Designing a minibinder against an EthD domain protein

The target, an EthD domain-containing protein from Streptomyces sp. NBC_00258, presents a surface where oily and aromatic side chains mingle with charged ones. A binder must cover the greasy parts without leaving polar groups stripped of both water and partners.

Target sequence: MYKVIVFLKKRDGLSREEFVDYYENRHVPLILSMAPSPPIYRRNYLVPEGSASDGFDFDVMVEFGFADKAAHQEWVAQMDRPENRQQNDDDSPNLFHPDSLEIREYVLEEHITS

Starting minibinder, 82 residues: DRERLLRELAERLRGEPRYRRVFLLGYNDNPEFLLAVAAWNPDTRKAHVFNASGRVLGVMPSPERNTYESAREWLRRQQRYV

The two are predicted to dock like this:
Amino acid sequence: MYKVIVFLKKRDGLSREEFVDYYENRHVPLILSMAPSPPIYRRNYLVPEGSASDGFDFDVMVEFGFADKAAHQEWVAQMDRPENRQQNDDDSPNLFHPDSLEIREYVLEEHITS
Amino acid sequence: DRERLLRELAERLRGEPRYRRVFLLGYNDNPEFLLAVAAWNPDTRKAHVFNASGRVLGVMPSPERNTYESAREWLRRQQRYV
């Protein structure tokens, strides 16, 4: 499976509860209206436990999984249709911090013990 | 605080001979939602896009007169669907 994770920071002025509510009930439905759901599409909201390192202040790790890289590219192509791109661009400022340009996106090379 | 840092960076870059055509970039051209600073480098003939801390986010070929459009288009292409 081709997996990608993204770290994001919530917009200033939102509580954690408001961020989760908007993401789950407004933004996720918008994304799913544009293309079939990725096989894995998870919002892993980060709960502070102990000290965070300097400069690591993200609020969510979003996890995507696709059958392969080509399926991921096809999903991006569907999202990139002008009407879909515009709707995403109009909605993102409602929930994400401007630092979203510095999205920490990683393609996972998974190694599993079992 | 981010807006102030971006404006200060833009002023600093305007004072450097290494850069020309310095612009503030907003989300969807919204000047109240600033994201980055663009500047054109005459030696390489490329536009550079910087974040508020001065880190280069991207570098792209551009004619000098097209710096704003090139950097803005590049910036929009960096937005991810999440």
């Amino acid at each position: 499976m081709y997996k990608v994770i993204v770290f994001l920071k919530k917009r200033d002025g939102l509580s954690r509860e408001e961020f989760v509510d908007y993401y789950e009930n407004r933004h996720v439905p918008l994304i799913l209206s544009m293309a079939p759901s990725p096989p894995i599409y998870r919002r892993n909201y980060l709960v502070p436990e102990g000290s965070a390192s300097d400069g690591f202040d993200f609020d969510v790790m979003v996890e995507f999984g696709f059958a392969d890289k080509a399926a991921h590219q096809e999903w991006v192509a569907q999202m990139d249709r002008p009407e879909n791109r515009q709707q995403n661009d109009d909605d993102s400022p409602n929930l994400f911090h401007p630092d979203s340009l510095e999205i920490r996106e990683y393609v996972l090379e998974e190694h599993i013990t079992s | 605080d981010r807006e102030r840092l971006l404006r200060e960076l833009a002023e600093r870059l305007r004072g450097e001979p290494r850069y020309r055509r310095v612009f503030l970039l907003g989300y969807n051209d919204n000047p109240e939602f600033l994201l980055a600073v663009a500047a054109w480098n005459p030696d390489t003939r490329k536009a550079h896009v910087f974040n508020a801390s001065g880190r280069v986010l991207g570098v792209m070929p551009s004619p000098e007169r097209n710096t704003y459009e090139s950097a803005r288009e590049w910036l929009r292409r960096q937005q991810r669907y999440v």

All structures and outcomes here come from computation, not experiment. Each step alters the binder in the best design so far, and only improvements carry forward. The starting design has no reliably predicted placement on the target.

Problem 1. Is Tyr81 to His, in the binder's tail, an upgrade?

Solution. No, a predicted downgrade. Histidine offers a smaller, more polar ring, but neither version docks convincingly, so contacts cannot explain the difference.

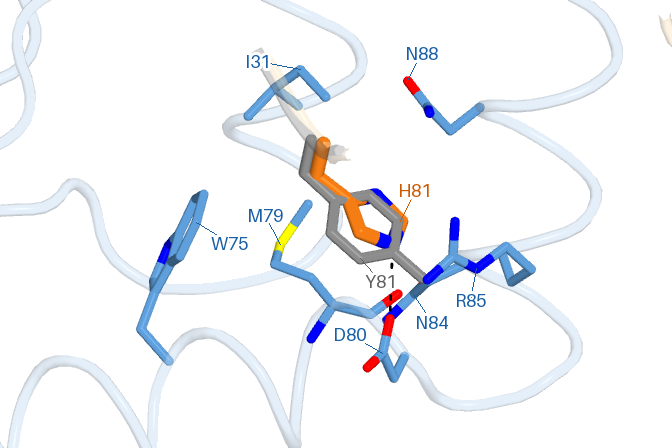
Tyr81 to His near the target's Trp75, Met79 and Asp80, with the old side chain gray, the new one orange and target residues blue. These views use one predicted model apiece and draw its polar contacts as dashes; the discussion ignores those that don't recur across predictions.

Problem 2. What does Arg2 to Tyr, in the first helix, do to the strength of the complex?

Solution. It strengthens the modelled complex and is kept. The binder now takes a definite position, with Tyr2 against the target's His97 and Pro98. A flat aromatic face probably suits those rings better than a flexible, charged chain.

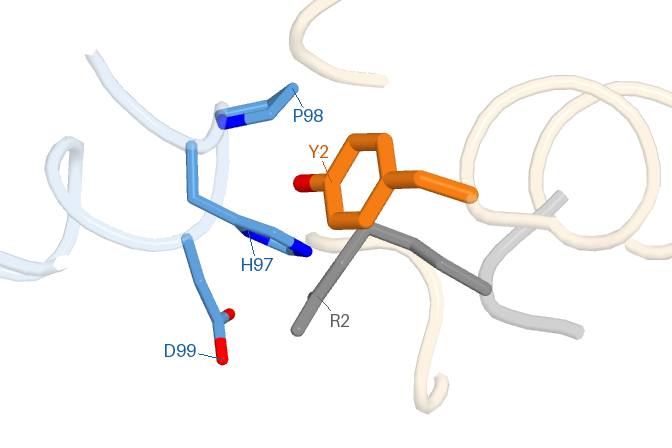
Arg2 to Tyr with the target's His97, Pro98 and Asp99.

Problem 3. With Leu57 to Phe in the fourth strand, would the complex be more or less stable?

Solution. Less stable, by prediction. Both side chains touch the target's Leu101 and Glu102. Despite gains elsewhere, binder Asn28 loses its hydrogen bond to the backbone of target Gln86, so the bulkier ring may disturb the wider fit.

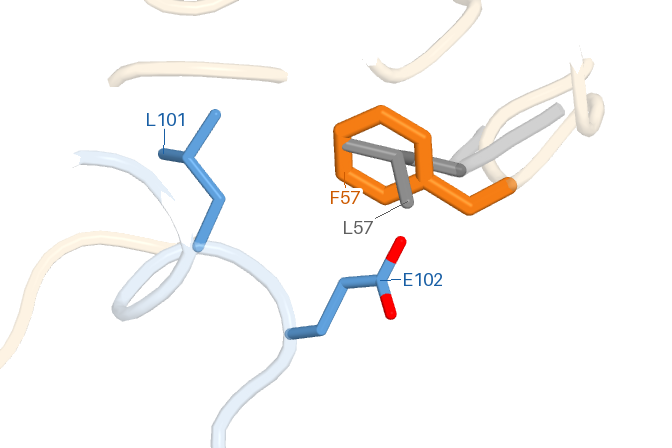
Leu57 to Phe with the target's Leu101 and Glu102.

Problem 4. Do the loop substitutions Glu32 to Asp, Phe33 to His and Gln79 to Arg together do anything to binding?

Solution. Yes, they greatly strengthen predicted binding, and all are kept. Position 32 makes no lasting contact either way, and His33 rests on the target's Pro93 as Phe33 did. Where Gln79 only grazed target Arg85 and Asp89, Arg79 forms a salt bridge with Asp89, though near the like charge of Arg85. Binder Asn51 also gains a hydrogen bond to target Asp99. No substitution can be credited alone.

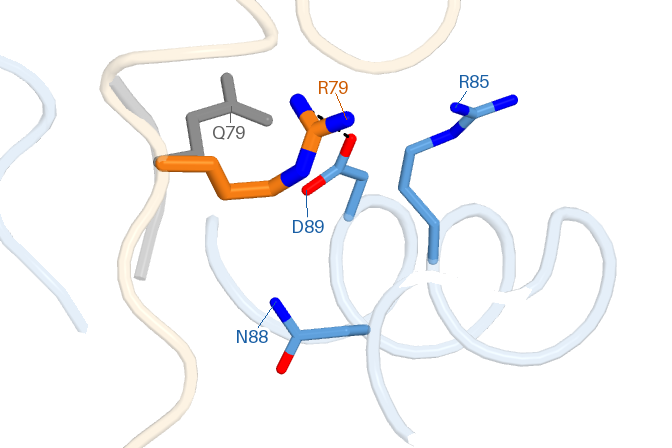
Gln79 to Arg with the target's Arg85, Asn88 and Asp89.

Problem 5. Is the variant with Asn51 to His, in a loop, a stronger or weaker binder than the best design so far?

Solution. Weaker, the model predicts. Histidine keeps the hydrogen bond to the target's Asp99 but leans on Glu102 instead of Asp99, and binder Arg55 leaves target Leu101 for Glu102. The compact amide seems to fit better.

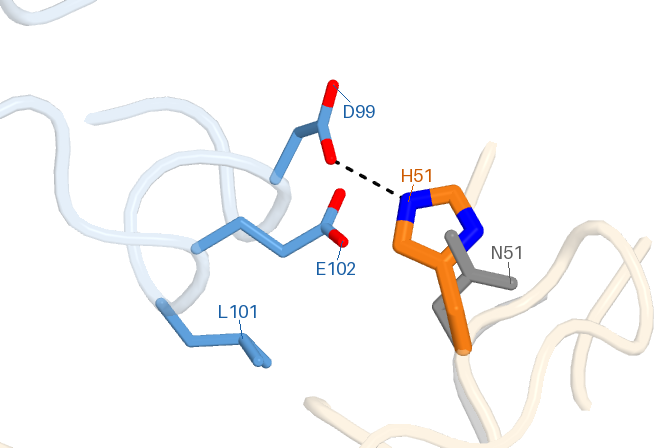
Asn51 to His with the target's Asp99, Leu101 and Glu102.

Problem 6. Is Ser53 to Arg, in the same loop, an upgrade?

Solution. No, a computed downgrade. Serine has no steady partner, while arginine forms salt bridges with the target's Asp99 and Glu102. However, binder Asn51 loses Asp99 and binder Arg55 loses target Leu101. Exposed charge pairs may be worth less than the contacts they displace.

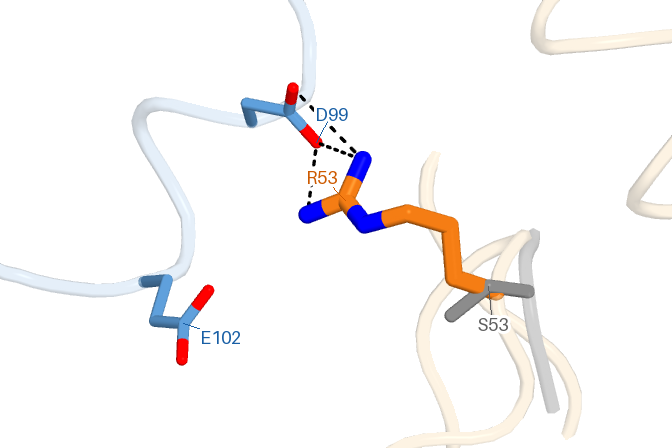
Ser53 to Arg with the target's Asp99 and Glu102.

Problem 7. What does Leu35 to Gln, in the second strand, do to the strength of the complex?

Solution. It strengthens the predicted complex and is kept. Glutamine lies against the target's Pro98, as leucine did, and adds a hydrogen bond to that proline's backbone. The gain plausibly comes from satisfying a carbonyl without giving up packing.

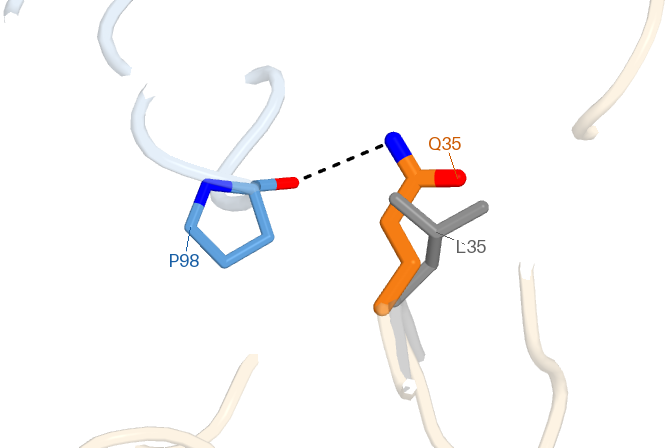
Leu35 to Gln with the target's Pro98.

Problem 8. With Leu24 to Ala in the first strand, would the complex be more or less stable?

Solution. About equally stable in the model, so leucine stays. Neither side chain has steady contact with the target, which probably explains the indifference, although binder Arg80 stops packing against target Glu105.

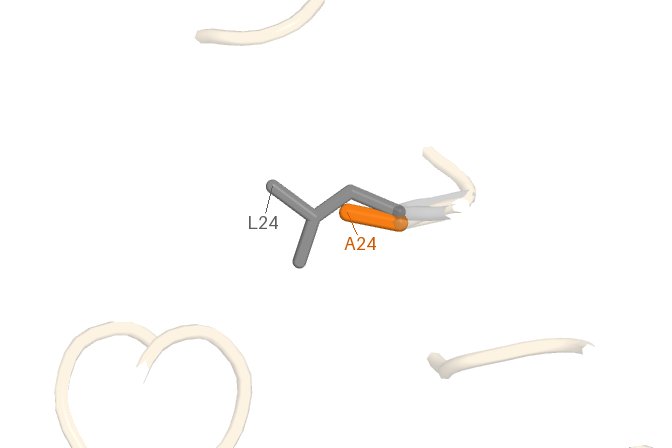
Leu24 to Ala, with no target residue near enough to draw.

Problem 9. Does His33 to Tyr, in a loop, do anything to binding?

Solution. Yes, it sharply weakens predicted binding. Histidine touches only the target's Pro93; tyrosine also reaches Arg11 and Pro98 and hydrogen bonds to the backbone of Phe96. Meanwhile binder Tyr27 leaves target Asp89, and binder Asn28 loses target Gln86. The longer side chain seems to win contacts at its neighbors' expense.

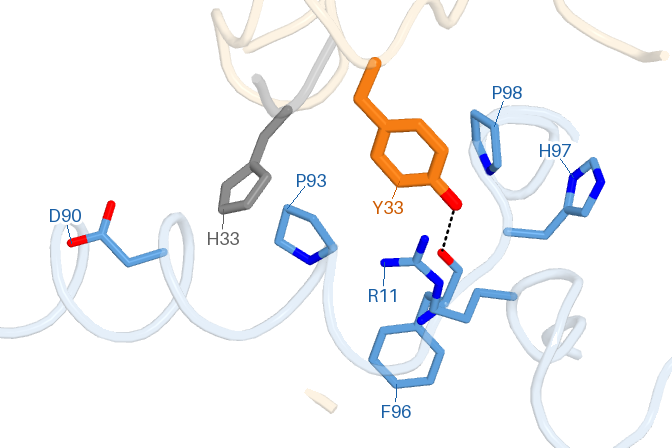
His33 to Tyr with the target's Arg11, Pro93, Phe96 and Pro98.

Problem 10. Is the variant with Leu57 to Ile, in the fourth strand, a stronger or weaker binder?

Solution. Neither: it is predicted to be about on par, and leucine stays. Both isomers rest on the target's Leu101, suggesting that a nonpolar side chain of this size serves however it branches.

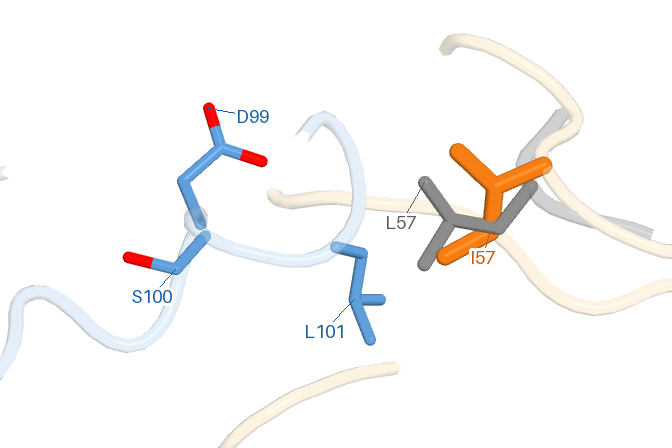
Leu57 to Ile with the target's Asp99, Ser100 and Leu101.

Problem 11. Is Tyr2 to Arg, restoring the first helix's original residue, an upgrade?

Solution. No, a large predicted downgrade. Tyrosine covers the target's His97, Pro98 and Asp99. With arginine the binder shifts, and position 2 meets target Gln86 and forms a salt bridge with Asp90. Binder Tyr27 and Asn28 lose contacts too. As step 2 suggests, the ring appears to hold the binder in register.

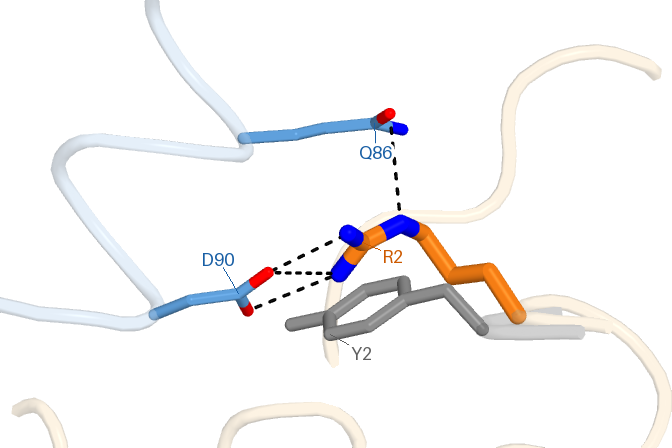
Tyr2 to Arg, with the designs superimposed, beside the target's Gln86 and Asp90.

Problem 12. What does Tyr27 to Ile, in a loop, do to the strength of the complex?

Solution. It weakens the computed complex. Tyrosine spans the target's Asp89, Ser92 and Pro93, whereas isoleucine misses Ser92, and binder Asn28 no longer packs against target Gln86. A broad ring probably covers this stretch of helix better.

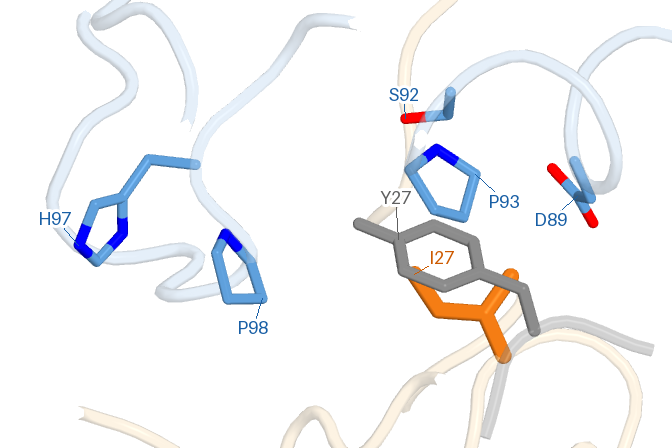
Tyr27 to Ile with the target's Asp89, Ser92 and Pro93.

Problem 13. With Leu57 to Phe in the fourth strand of the present design, would the complex be more or less stable?

Solution. Much less stable, by prediction. The binder moves, taking position 57 from the target's Leu101 to Asp89 and Pro93, and binder Tyr2 off target His97, Pro98 and Asp99. Read with steps 3 and 10, this suggests that the ring is too bulky here.

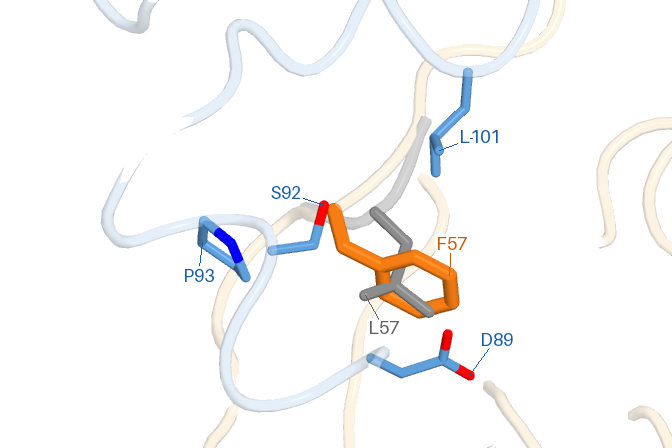
Leu57 to Phe, with the designs superimposed, beside the target's Asp89, Pro93 and Leu101.

Problem 14. Do Asn51 to Glu in a loop, Arg76 to Gln in the second helix and Arg80 to Lys in the tail together do anything to binding?

Solution. Yes, they greatly weaken predicted binding, leaving no dependable placement. Previously Asn51 hydrogen bonded to the target's Asp99, while Arg76 and Arg80 formed salt bridges with its Asp80 and Glu105, respectively. Glu51 could repel Asp99, Gln76 lacks a charge, and Lys80 has a smaller charged group, but their effects cannot be separated.

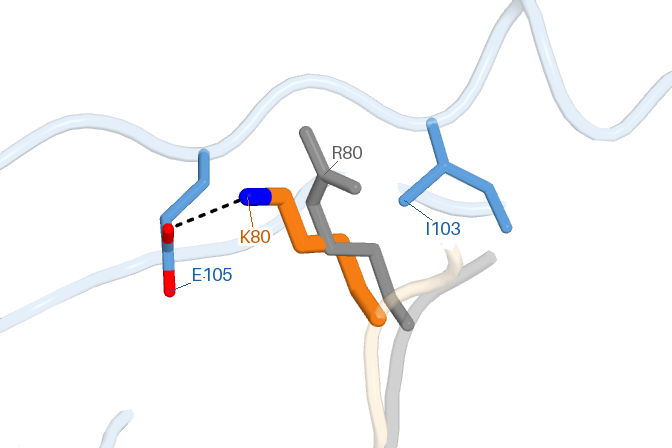
Arg80 to Lys with the target's Ile103 and Glu105.

Problem 15. Is the variant with Gln35 to Asn, in the second strand, a stronger or weaker binder?

Solution. Far weaker in the model. Asparagine, one carbon shorter, only brushes the target's Pro98 and loses the hydrogen bond to its backbone. The binder shifts, and its Tyr27 and Asn28 lose contacts. An amide apparently helps only with enough reach.

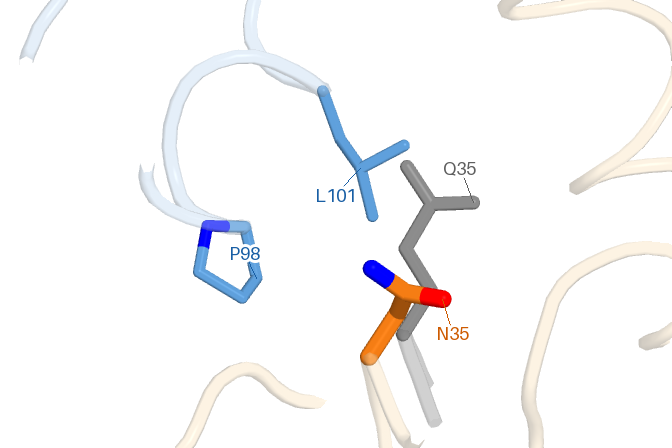
Gln35 to Asn with the target's Pro98 and Leu101.

Problem 16. Is Tyr81 to Leu, in the tail, an upgrade?

Solution. No, a predicted downgrade. Tyrosine nestles among the target's Trp75, Met79, Asp80 and Asn88 and hydrogen bonds to Asp80. Leucine turns to target Phe96 and Ile103, its backbone bonding to Asn88. Since histidine also fares worse, the position may need both a large ring and a polar tip.

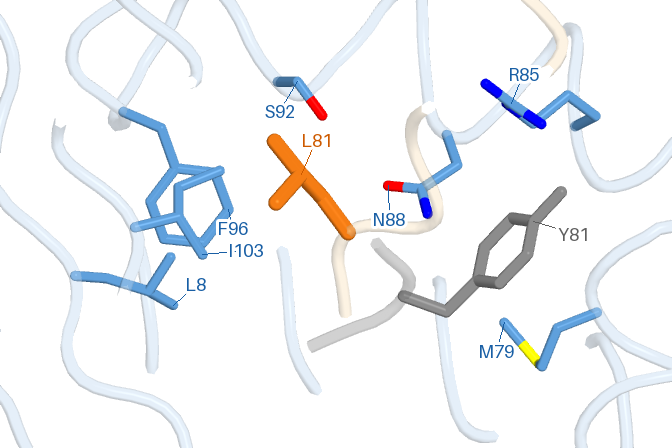
Tyr81 to Leu with the target's Asn88, Phe96 and Ile103.

Problem 17. What does Asn28 to Met, in a loop, do to the strength of the complex?

Solution. It greatly weakens the predicted complex, which no longer has a trustworthy arrangement. Asparagine hydrogen bonds to the target's Asp90 and the backbone of its Gln86. Methionine's side chain cannot donate such bonds, the likely cause.

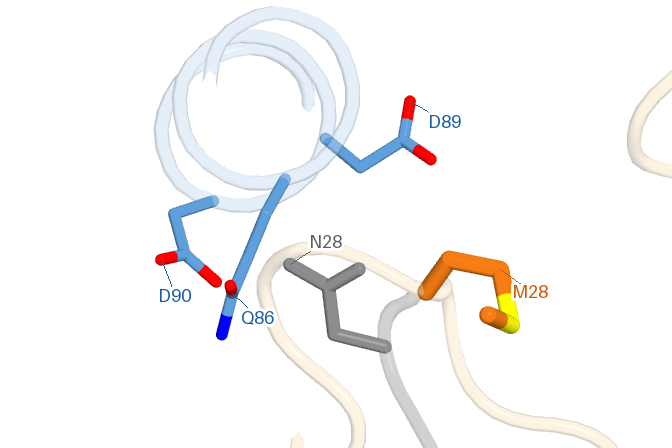
Asn28 to Met, with the designs superimposed, beside the target's Gln86, Asp89 and Asp90.

Problem 18. With Val82 to Leu at the C-terminus, would the complex be more or less stable?

Solution. Much less stable, as computed. Both residues contact the target's Val6, Leu8, Phe64 and Phe96, with their backbone hydrogen bonded to its Tyr23 and Tyr41. Binder Asn28 and Arg76 lose some packing, but the contacts do not explain so large a drop. The pocket may be too tight for an extra carbon.

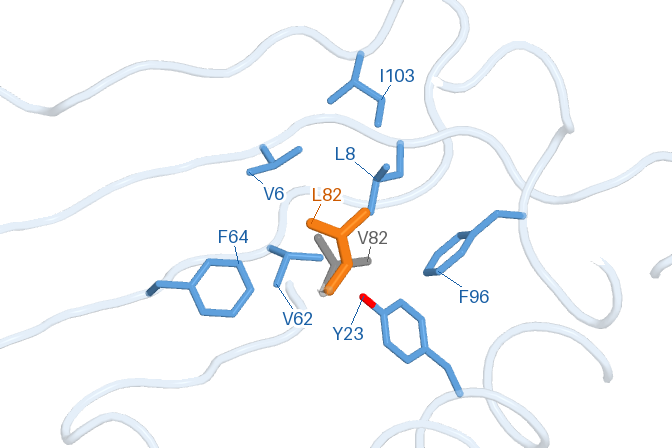
Val82 to Leu with the target's Val6, Leu8, Tyr23, Phe64 and Phe96.

Problem 19. Do Asn28 to His and Arg55 to Trp in loops, with Tyr81 to Phe in the tail, do anything to binding?

Solution. Yes, they severely weaken predicted binding, and no credible docking remains. Previously Asn28 bonded to the target's Gln86 and Asp90, Arg55 lay against its Leu101, and Tyr81 bonded to its Asp80. His28 and Trp55 add bulk and Phe81 lacks the hydroxyl, but none can be singled out.

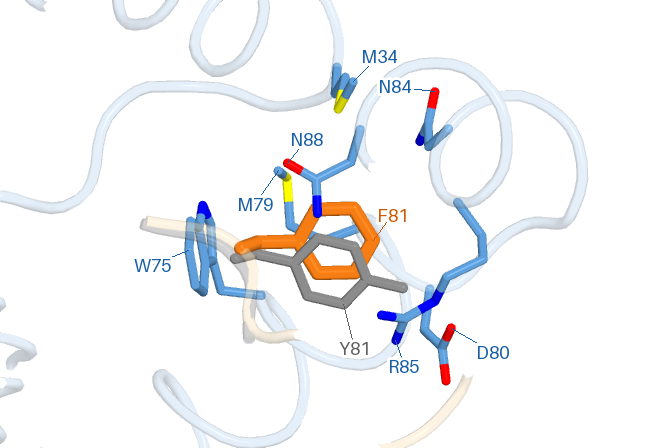
Tyr81 to Phe with the target's Trp75, Met79, Asp80 and Asn88.

The best design overall comes from step 7 and carries Arg2 to Tyr, Glu32 to Asp, Phe33 to His, Leu35 to Gln and Gln79 to Arg. It is predicted to bind far better than the start, with a confidently modelled interface.

Final sequence: DYERLLRELAERLRGEPRYRRVFLLGYNDNPDHLQAVAAWNPDTRKAHVFNASGRVLGVMPSPERNTYESAREWLRRQRRYV

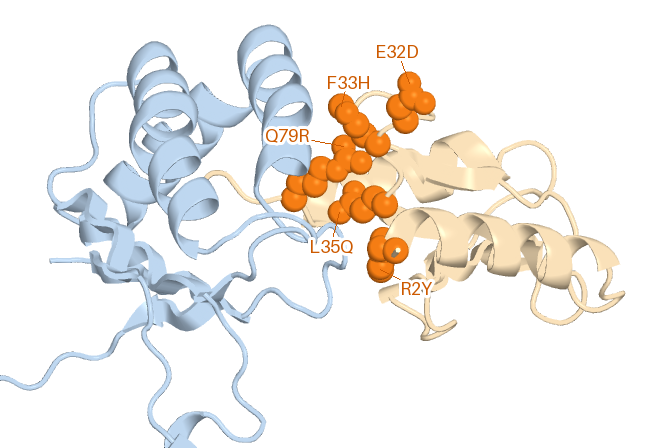
The final complex, with the target pale blue, the binder pale orange and side chains that differ from the start as orange spheres.

What does this target want? The predictions favor a binder tail that puts a small, nonpolar Val82 into the pocket lined by target Val6, Leu8, Phe64 and Phe96, with Tyr81 bonding to target Asp80. Binder arginines 76, 79 and 80 pair with target Asp80, Asp89 and Glu105, respectively, though none is tested alone.

They also favor aromatic rings over the target's prolines, with binder Tyr2 on Pro98 and Tyr27 on Pro93, and His over Tyr at nearby position 33. Binder amides need the right reach: Asn28 for target Gln86 and Asp90, Gln35 for the Pro98 backbone, and Asn51 for Asp99. Binder position 57 suits Leu or Ile against target Leu101.

The predictions disfavor extra bulk at binder positions 33, 51, 57 and 82, smaller side chains in place of Tyr27, Gln35 or Tyr81, a nonpolar residue at 28, and arginine at 2 or 53, where new salt bridges come at the cost of established contacts.